# Shaping a minibinder for a bacterial translation initiation inhibitor

The target is a translation initiation inhibitor from Gammaproteobacteria: MRALPLLILGLLGSPLTAAAGEVPLERHQLGSWETDIGYTGVVRDGDTLHVSGVPCRGADMQAAVRDCYGKLTKILQQFDADSSQVVKETVFTTDMDGLIKAIPERKTFFADGKYPAASWVQISRLFDAEAKLEVEWTVRLK

The starting design is a 93-residue minibinder: GEERRREAEALLQLFKMASAVLRKAEELKELRERGASEEEKERVKEEIRELMSEIIAYARANGQDPESYKSYIAFMSGDPLMEELWDEAEAAQ

This is the structural model for those sequences.
Amino acid sequence: MRALPLLILGLLGSPLTAAAGEVPLERHQLGSWETDIGYTGVVRDGDTLHVSGVPCRGADMQAAVRDCYGKLTKILQQFDADSSQVVKETVFTTDMDGLIKAIPERKTFFADGKYPAASWVQISRLFDAEAKLEVEWTVRLK
Amino acid sequence: GEERRREAEALLQLFKMASAVLRKAEELKELRERGASEEEKERVKEEIRELMSEIIAYARANGQDPESYKSYIAFMSGDPLMEELWDEAEAAQ
């Protein structure tokens, strides 16, 4: 019995582009003030988002945490991403004791224990003098 | 240079004025949450419009684009009402 040759399937189109192997950065502004003072709200580098720090206000730290993580959640939604894709977080605060007390509030923005690598630091002042914290995220896209 | 120094001073002043608007926006949000009277809410809205009018005039006088401060206030406050109040203040110019 002769074995039949396998069909050649090597003609499946690769989705690969003929690009030079370098993907340009995408600069996404959250508002026009960013160019006036010289920064970009979100820079996409391939499958990585670099989200500029978001300064946040509130009557107390819990309200400011809700403001920050709510804004950041909405920003990620513009890129079809969620908090489980955050790989690094840095938090700058003017009141570390207040931030520690707000940890339970912060945890509600992350599902299933999927927390980012994180640094939290106290500083003397943020860009907005009445902001209580500023949160910056690095995000991996799908 | 002197032109860069003037720009820097204008930026500082404009962001201070925007911060004053944001403080009033927080006050208005609190009034809405506790069900304050329409009279109390309108008084704070008028204060916000007055501050916004000052920002618009100052930005134009110093070669800055008022739209940058509109978008900043809208982003920071997270409140669609701030854009409405801004448009009212601008229309009254």

The site combines the target's helical Ser32, Trp33, Asp36, Ile37, Lys71 and Ile75 with strand residues Val54 and Pro55 and loop residues including Leu30, Arg57, Phe127, Asp128 and Glu130. The binder meets it with helices 1 and 3.

Every structure and outcome here is computed, not measured. Each mutant is built from, and compared with, the best design so far, called the template. Swaps always refer to the binder.

## 1. What do F15I and L22F do to helix 1?

The mutant comes out far behind in the prediction. In the template, Phe15 rests against the target's Ile37 and Phe127, and Leu22 against its Arg57. The mutant cannot be placed reliably, so either the lost ring at 15 or the added bulk at 22 could be responsible.

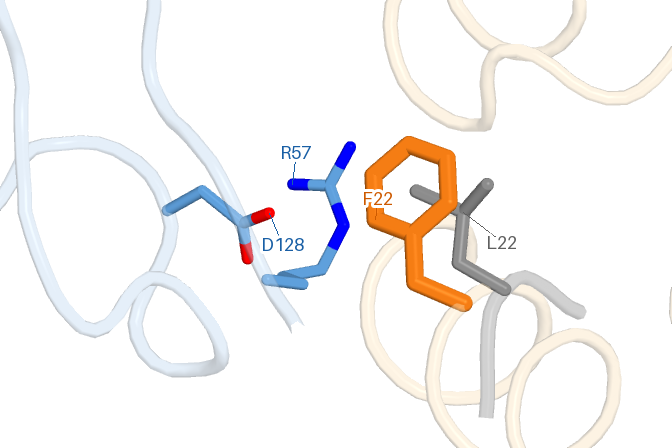
L22F near the target's Arg57 and Asp128, with the old side chain gray, the new one orange and target residues blue. Each close-up shows one of several predicted models, with close polar atoms joined by dashes; only those that persist from model to model count as bonds in the text.

## 2. How do two alanines, L11A and F75A, fare?

The modelled interaction gets much weaker, and no dependable pose emerges. The binder's Leu11 only grazes the target's Ile37, whereas its Phe75 nestles among the target's Leu30, Trp33, Val54 and Ile75. Emptying that hydrophobic patch is the likelier cause.

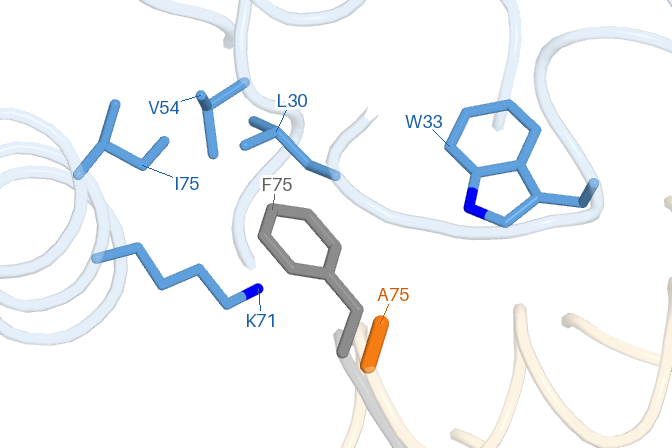
F75A among the target's Leu30, Trp33, Val54, Lys71 and Ile75.

## 3. What comes of E26D with S68H?

This mutant ranks about level with the template, which stays. Asp26 keeps the salt bridge to the target's Arg57 but gives up glutamate's packing. His68 lies against the target's Ser32, Trp33 and Asp36, still hydrogen bonding to Asp36, though no longer to Ser32. The binder's Ser19 and Ser71 each lose a hydrogen bond too, so gains and losses may cancel.

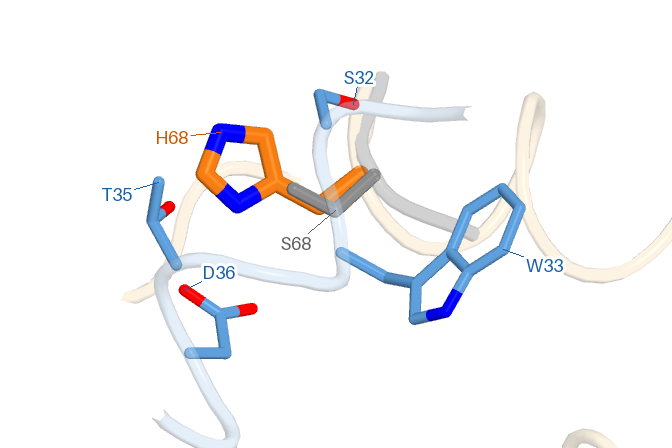
S68H beside the target's Ser32, Trp33 and Asp36.

## 4. Where do L11V and S19K lead?

They give what is expected to be a much weaker binder, with no trustworthy placement. Ser19 had hydrogen bonded to the target's Arg57, and lysine may bring an unwelcome positive charge near it. The trim at 11 cannot be judged separately.

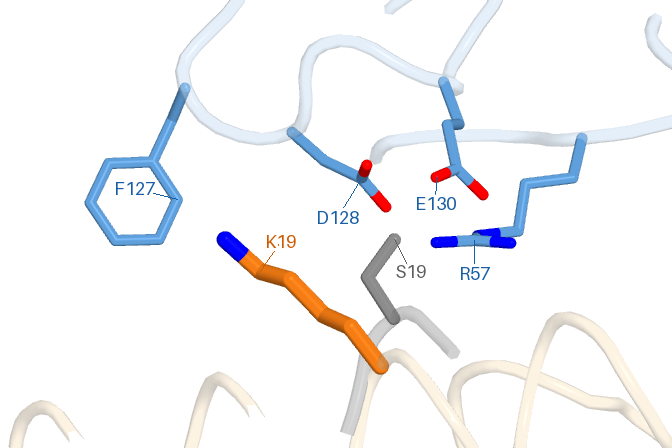
S19K near the target's Arg57, Phe127, Asp128 and Glu130.

## 5. How does helix 3 take S71F and M76D?

The design ranks far worse, and its position on the target becomes uncertain. The binder's Ser71 had hydrogen bonded to the target's Ser32 and touched Trp33, while Met76 lay on the target's Pro55. Phenylalanine cannot make serine's bonds, and aspartate puts a charge at a nonpolar contact. Either could be costly.

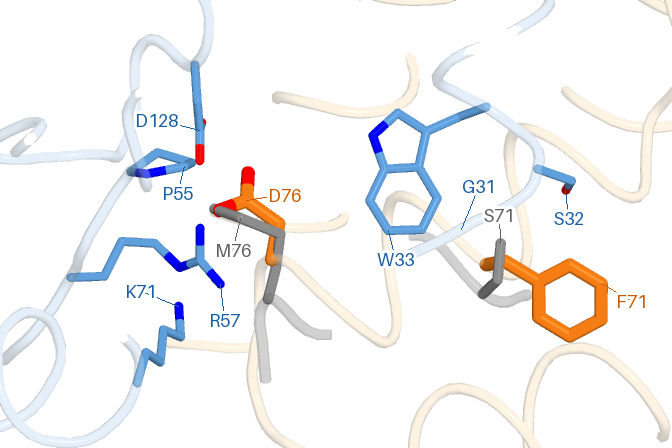
S71F and M76D with the target's Ser32, Trp33, Pro55 and Lys71.

## 6. What about L22S and S71R?

Predicted binding weakens sharply, leaving no credible pose. Serine at 22 offers little surface to the target's Arg57, while arginine at 71 may be too long for the spot beside the target's Ser32 and Trp33.

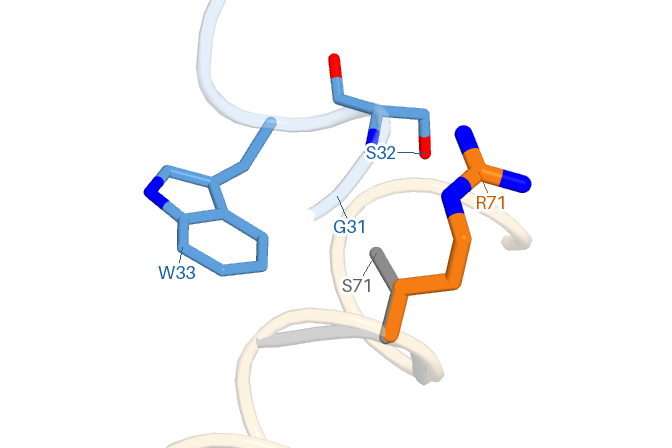
S71R laid onto the template's pose, near the target's Gly31, Ser32 and Trp33.

## 7. What happens with F15L and E67Y?

The pair falls far behind in the prediction and yields no reliable complex. Glu67 had only brushed the target's Ser32. As in mutant 1, an aliphatic side chain replaces Phe15, hinting that the target's Ile37 and Phe127 prefer a ring, though both mutants carry another swap.

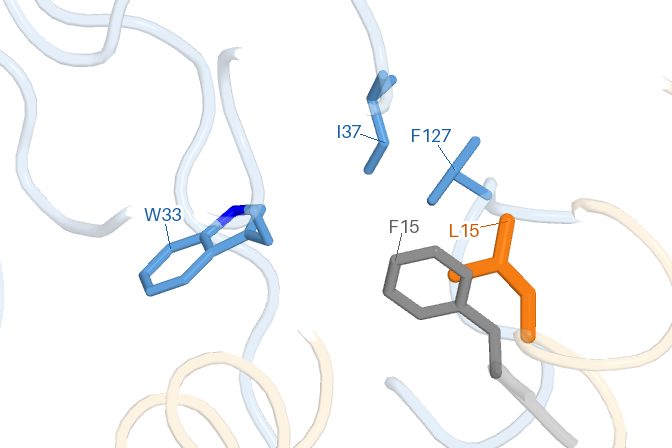
F15L beside the target's Trp33, Ile37 and Phe127.

## 8. How do S19W, R23N and S68H combine?

The modelled interaction gets much stronger, and this mutant becomes the template. Trp19 trades serine's hydrogen bond to the target's Arg57 for packing on its Phe127 and Asp128. Asn23 drops arginine's salt bridge to the target's Glu130 and hydrogen bonds to Arg57 instead.

His68 again covers the target's Ser32, Trp33 and Asp36, and the binder's Leu11 and Tyr69 now reach Asp36 too. The binder's Phe75 leaves the target's Leu30 but gains a backbone hydrogen bond to its Lys71. Since S68H brought no net gain in mutant 3, the helix 1 swaps probably contribute, perhaps by covering more surface while keeping Arg57 partnered.

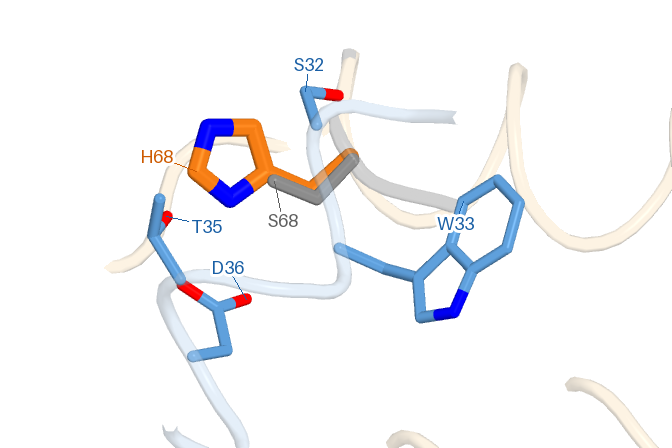
S68H with the target's Ser32, Trp33, Thr35 and Asp36.

## 9. What is the effect of E26N and S71A?

The mutant ranks worse. Neutral Asn26 loses the salt bridge to the target's Arg57 and hardly reaches it. Ala71 still touches the target's Trp33 but cannot hydrogen bond to Ser32. Both lost polar contacts may matter. The pose survives, unlike with larger residues at 71.

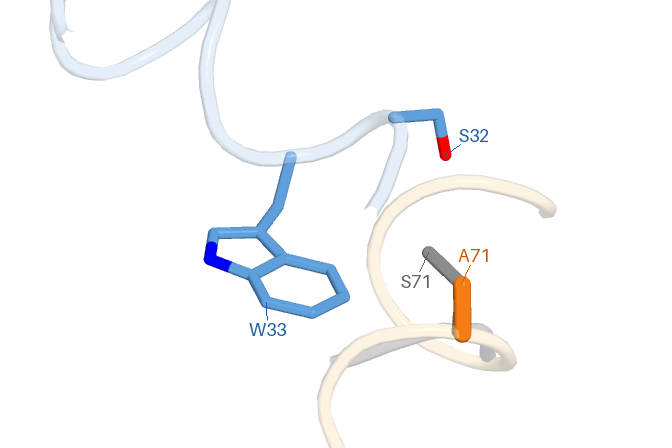
S71A next to the target's Ser32 and Trp33.

## 10. Do R4A and E26D change the picture?

They come out ahead in the prediction, and both join the template. Neither Arg4 nor Ala4 makes lasting contact with the target, and Asp26 keeps the salt bridge to the target's Arg57 with less packing than glutamate. The contacts do not explain the gain, and E26D was part of a tie in mutant 3.

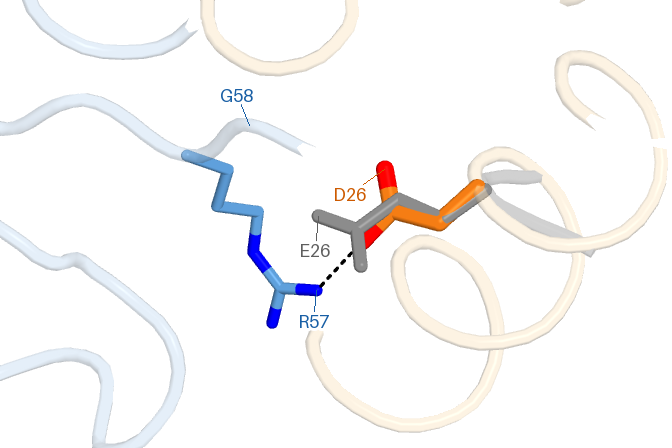
E26D beside the target's Arg57 and Gly58.

## 11. What follows from W19S, D26E and G63P?

The result is expected to be a weaker binder. Ser19 regains its hydrogen bond to the target's Arg57 but abandons Phe127 and Asp128, while Glu26 restores packing on Arg57. Position 63, in a binder loop, makes no regular target contact either way. Losing tryptophan's broad face is a plausible cause, though the other swaps may contribute.

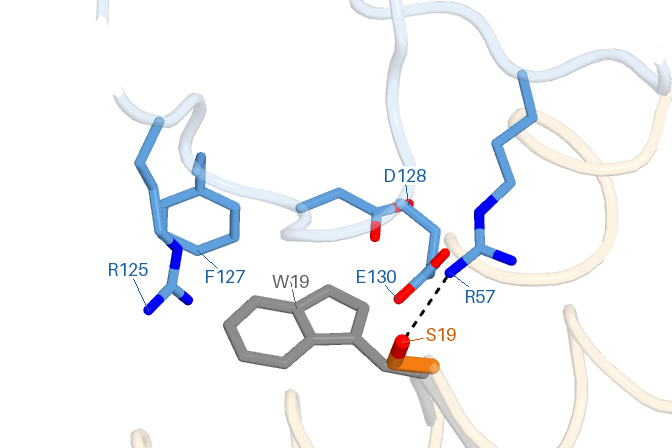
W19S near the target's Arg57, Phe127 and Asp128.

## 12. How does W19R fare alongside D26E?

It ranks worse than the template. Arg19 still touches the target's Asp128, but loses Phe127 and comes close to the target's Arg125, a like charge. That fits the suspicion about lysine in mutant 4. Glu26 again packs on and pairs with the target's Arg57, and its share of the decline is unknown.

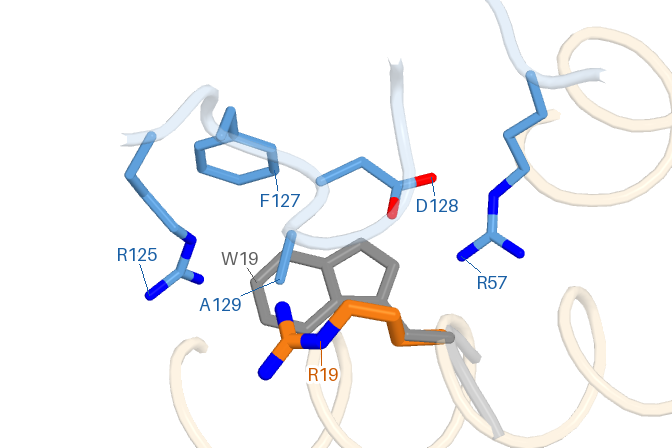
W19R among the target's Arg57, Arg125, Phe127 and Asp128.

## 13. What do N23R, S71Y and Y72F add up to?

The modelled interaction gets far weaker, with no convincing pose. Asn23 had hydrogen bonded to the target's Arg57, and both Ser71 and Tyr72 had touched its Trp33. Arg23 was accommodated in the starting design, and Y72F removes only a hydroxyl, so suspicion falls mainly on another bulky residue at 71.

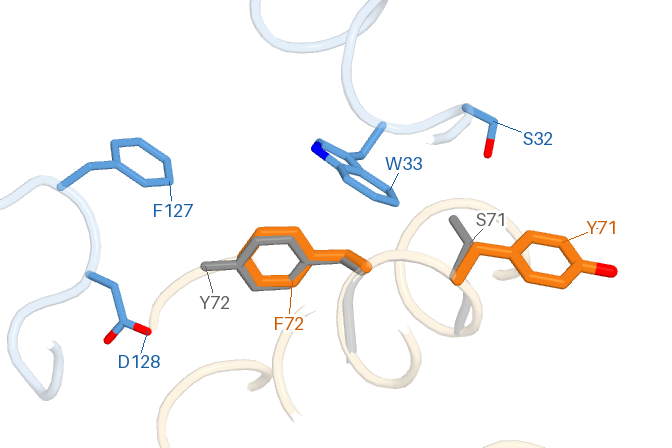
S71Y and Y72F with the target's Ser32, Trp33, Phe127 and Asp128.

## 14. What if Y72I is paired with M76F?

The pair lands far behind in the prediction, without a well-defined placement. Tyr72 had leaned on the target's Trp33, and Met76 on its Pro55 and Asp128. Moving the ring from 72 to 76 may both uncover Trp33 and crowd a space that suits flexible methionine.

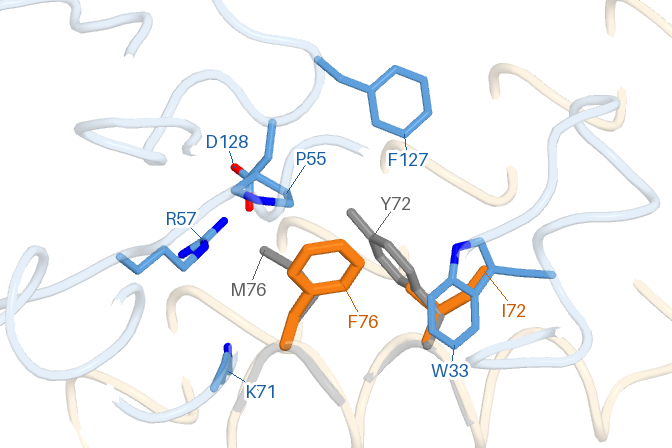
Y72I and M76F laid onto the template's pose, near the target's Trp33, Pro55 and Asp128.

## 15. How do F15M and F75W compare with two phenylalanines?

This mutant is expected to bind more weakly. Met15 keeps the target's Phe127 but loses Ile37. Trp75 retains the contacts with the target's Trp33 and Val54 and adds packing on its Lys71, yet the binder's Ser71 loses its hydrogen bond to the target's Ser32. The larger ring may nudge helix 3, or thinner packing at 15 may be the cost.

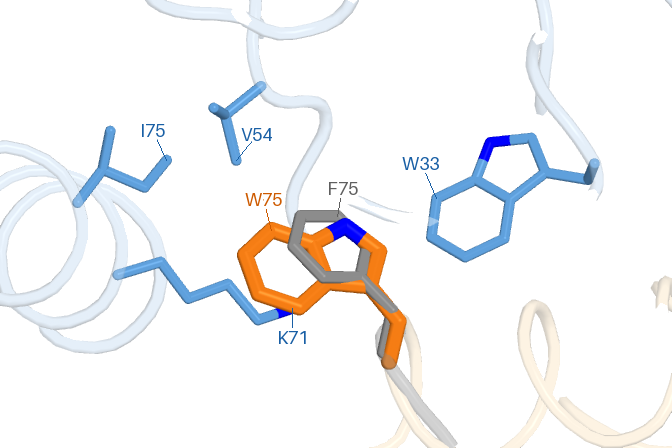
F75W among the target's Trp33, Val54, Lys71 and Ile75.

## 16. What do two serines, W19S and H68S, do?

The design ranks worse. Ser19 again exchanges the target's Phe127 and Asp128 for a hydrogen bond to Arg57. Ser68 bonds to the target's Ser32 and Asp36 but covers less than histidine, and the binder's Leu11 and Tyr69 lose touch with Asp36. Small polar groups seem not to make up for the two rings.

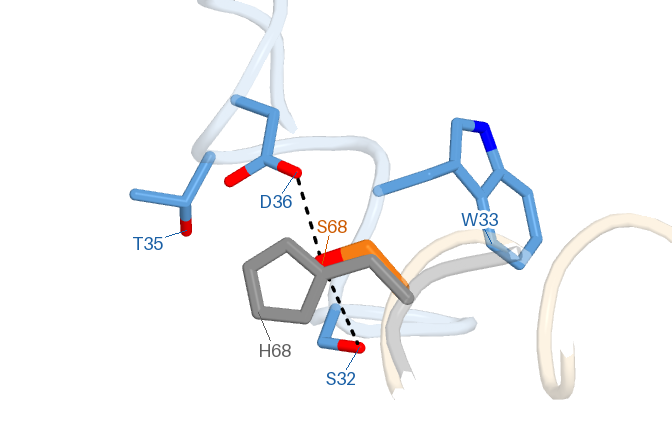
H68S beside the target's Ser32, Trp33 and Asp36.

## 17. Where do L22Y and H68T leave the design?

Far behind in the prediction, and with no secure pose. Threonine removes the ring that spanned the target's Ser32, Trp33 and Asp36, although serine there still allowed a pose. Tyrosine at 22 echoes phenylalanine in mutant 1, suggesting that an aromatic fits poorly where leucine meets the target's Arg57.

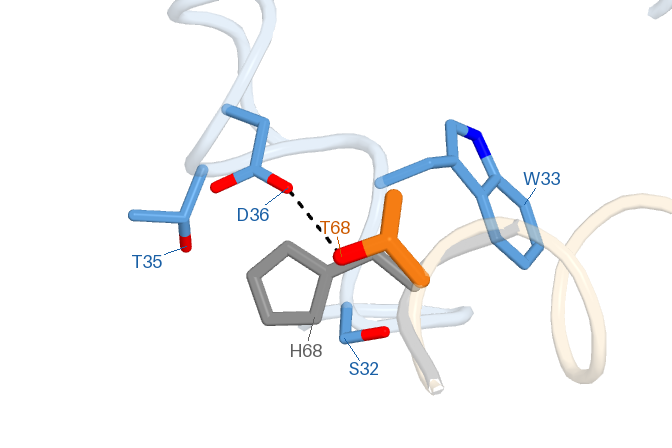
H68T near the target's Ser32, Trp33, Thr35 and Asp36.

## 18. What results from L11V and Y69M?

The modelled interaction gets stronger, and the template takes both swaps. Val11 packs on the target's Asp36 as leucine did. Met69 gives up tyrosine's hydrogen bond to Asp36 and only skims the target, while the binder's Phe15 gains contact with the target's Trp33. Slimmer side chains may let that ring settle in. Valine's tolerance here also points toward S19K as the trouble in mutant 4.

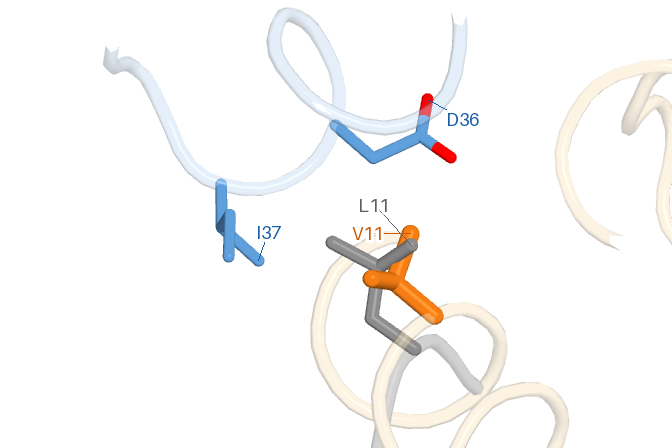
L11V beside the target's Asp36 and Ile37.

## 19. How do V11R, N23R and H68S play out?

The mutant ranks far worse. Arg11 packs on the target's Asp36 and Ile37 and hydrogen bonds to the Asp36 backbone. Arg23 leaves the target's Arg57 for a salt bridge with Glu130. Ser68 keeps a hydrogen bond to Asp36 but packs only on Trp33, and the binder's Phe75 loses its backbone bond to the target's Lys71. These losses may outweigh the new polar contacts, though no single swap can be blamed.

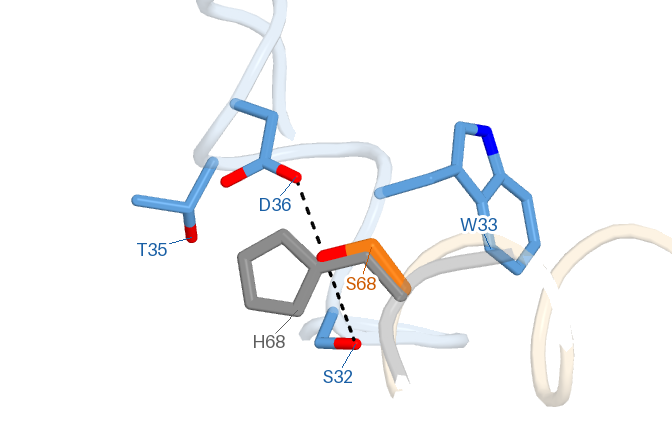
H68S with the target's Ser32, Trp33, Thr35 and Asp36.

## What does this target want from a binder?

The best design is mutant 18: GEEARREAEAVLQLFKMAWAVLNKADELKELRERGASEEEKERVKEEIRELMSEIIAYARANGQDPEHMKSYIAFMSGDPLMEELWDEAEAAQ

It carries R4A, L11V, S19W, R23N, E26D, S68H and Y69M, ranks far better than the start, and has a confidently predicted interface.

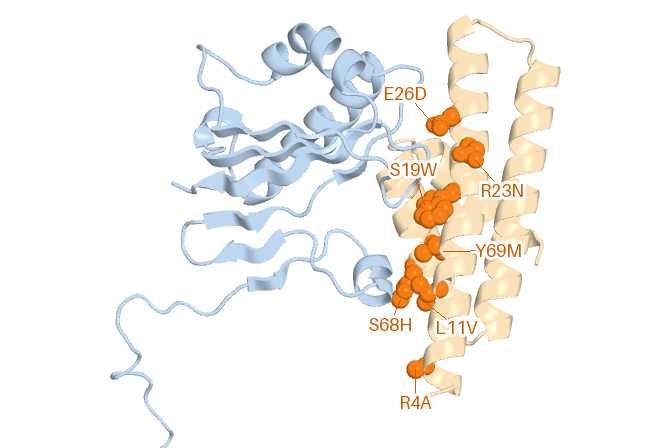
The final complex, with the target pale blue, the binder pale orange and side chains that differ from the start as orange spheres.

Because the swaps came in groups, preferences at single positions are inferences. On binder helix 1, the predictions favor Phe15 against the target's Trp33, Ile37 and Phe127, Trp19 over its Phe127 and Asp128, and compact Val11 by its Asp36. The target's Arg57 is best served by three partners: Leu22 for packing, Asn23 for a hydrogen bond and an acid at 26 for a salt bridge.

On binder helix 3, they favor surrounding the target's Trp33 with His68, Ser71, Tyr72 and Phe75. His68 also hydrogen bonds to the target's Asp36 and small Ser71 to its Ser32, while Phe75 reaches its Val54 and flexible Met76 covers its Pro55.

The predictions argue against bulk at binder position 71, positive charge at 19, aromatics at 22, a neutral residue at 26, and removing the rings at 15, 72 or 75.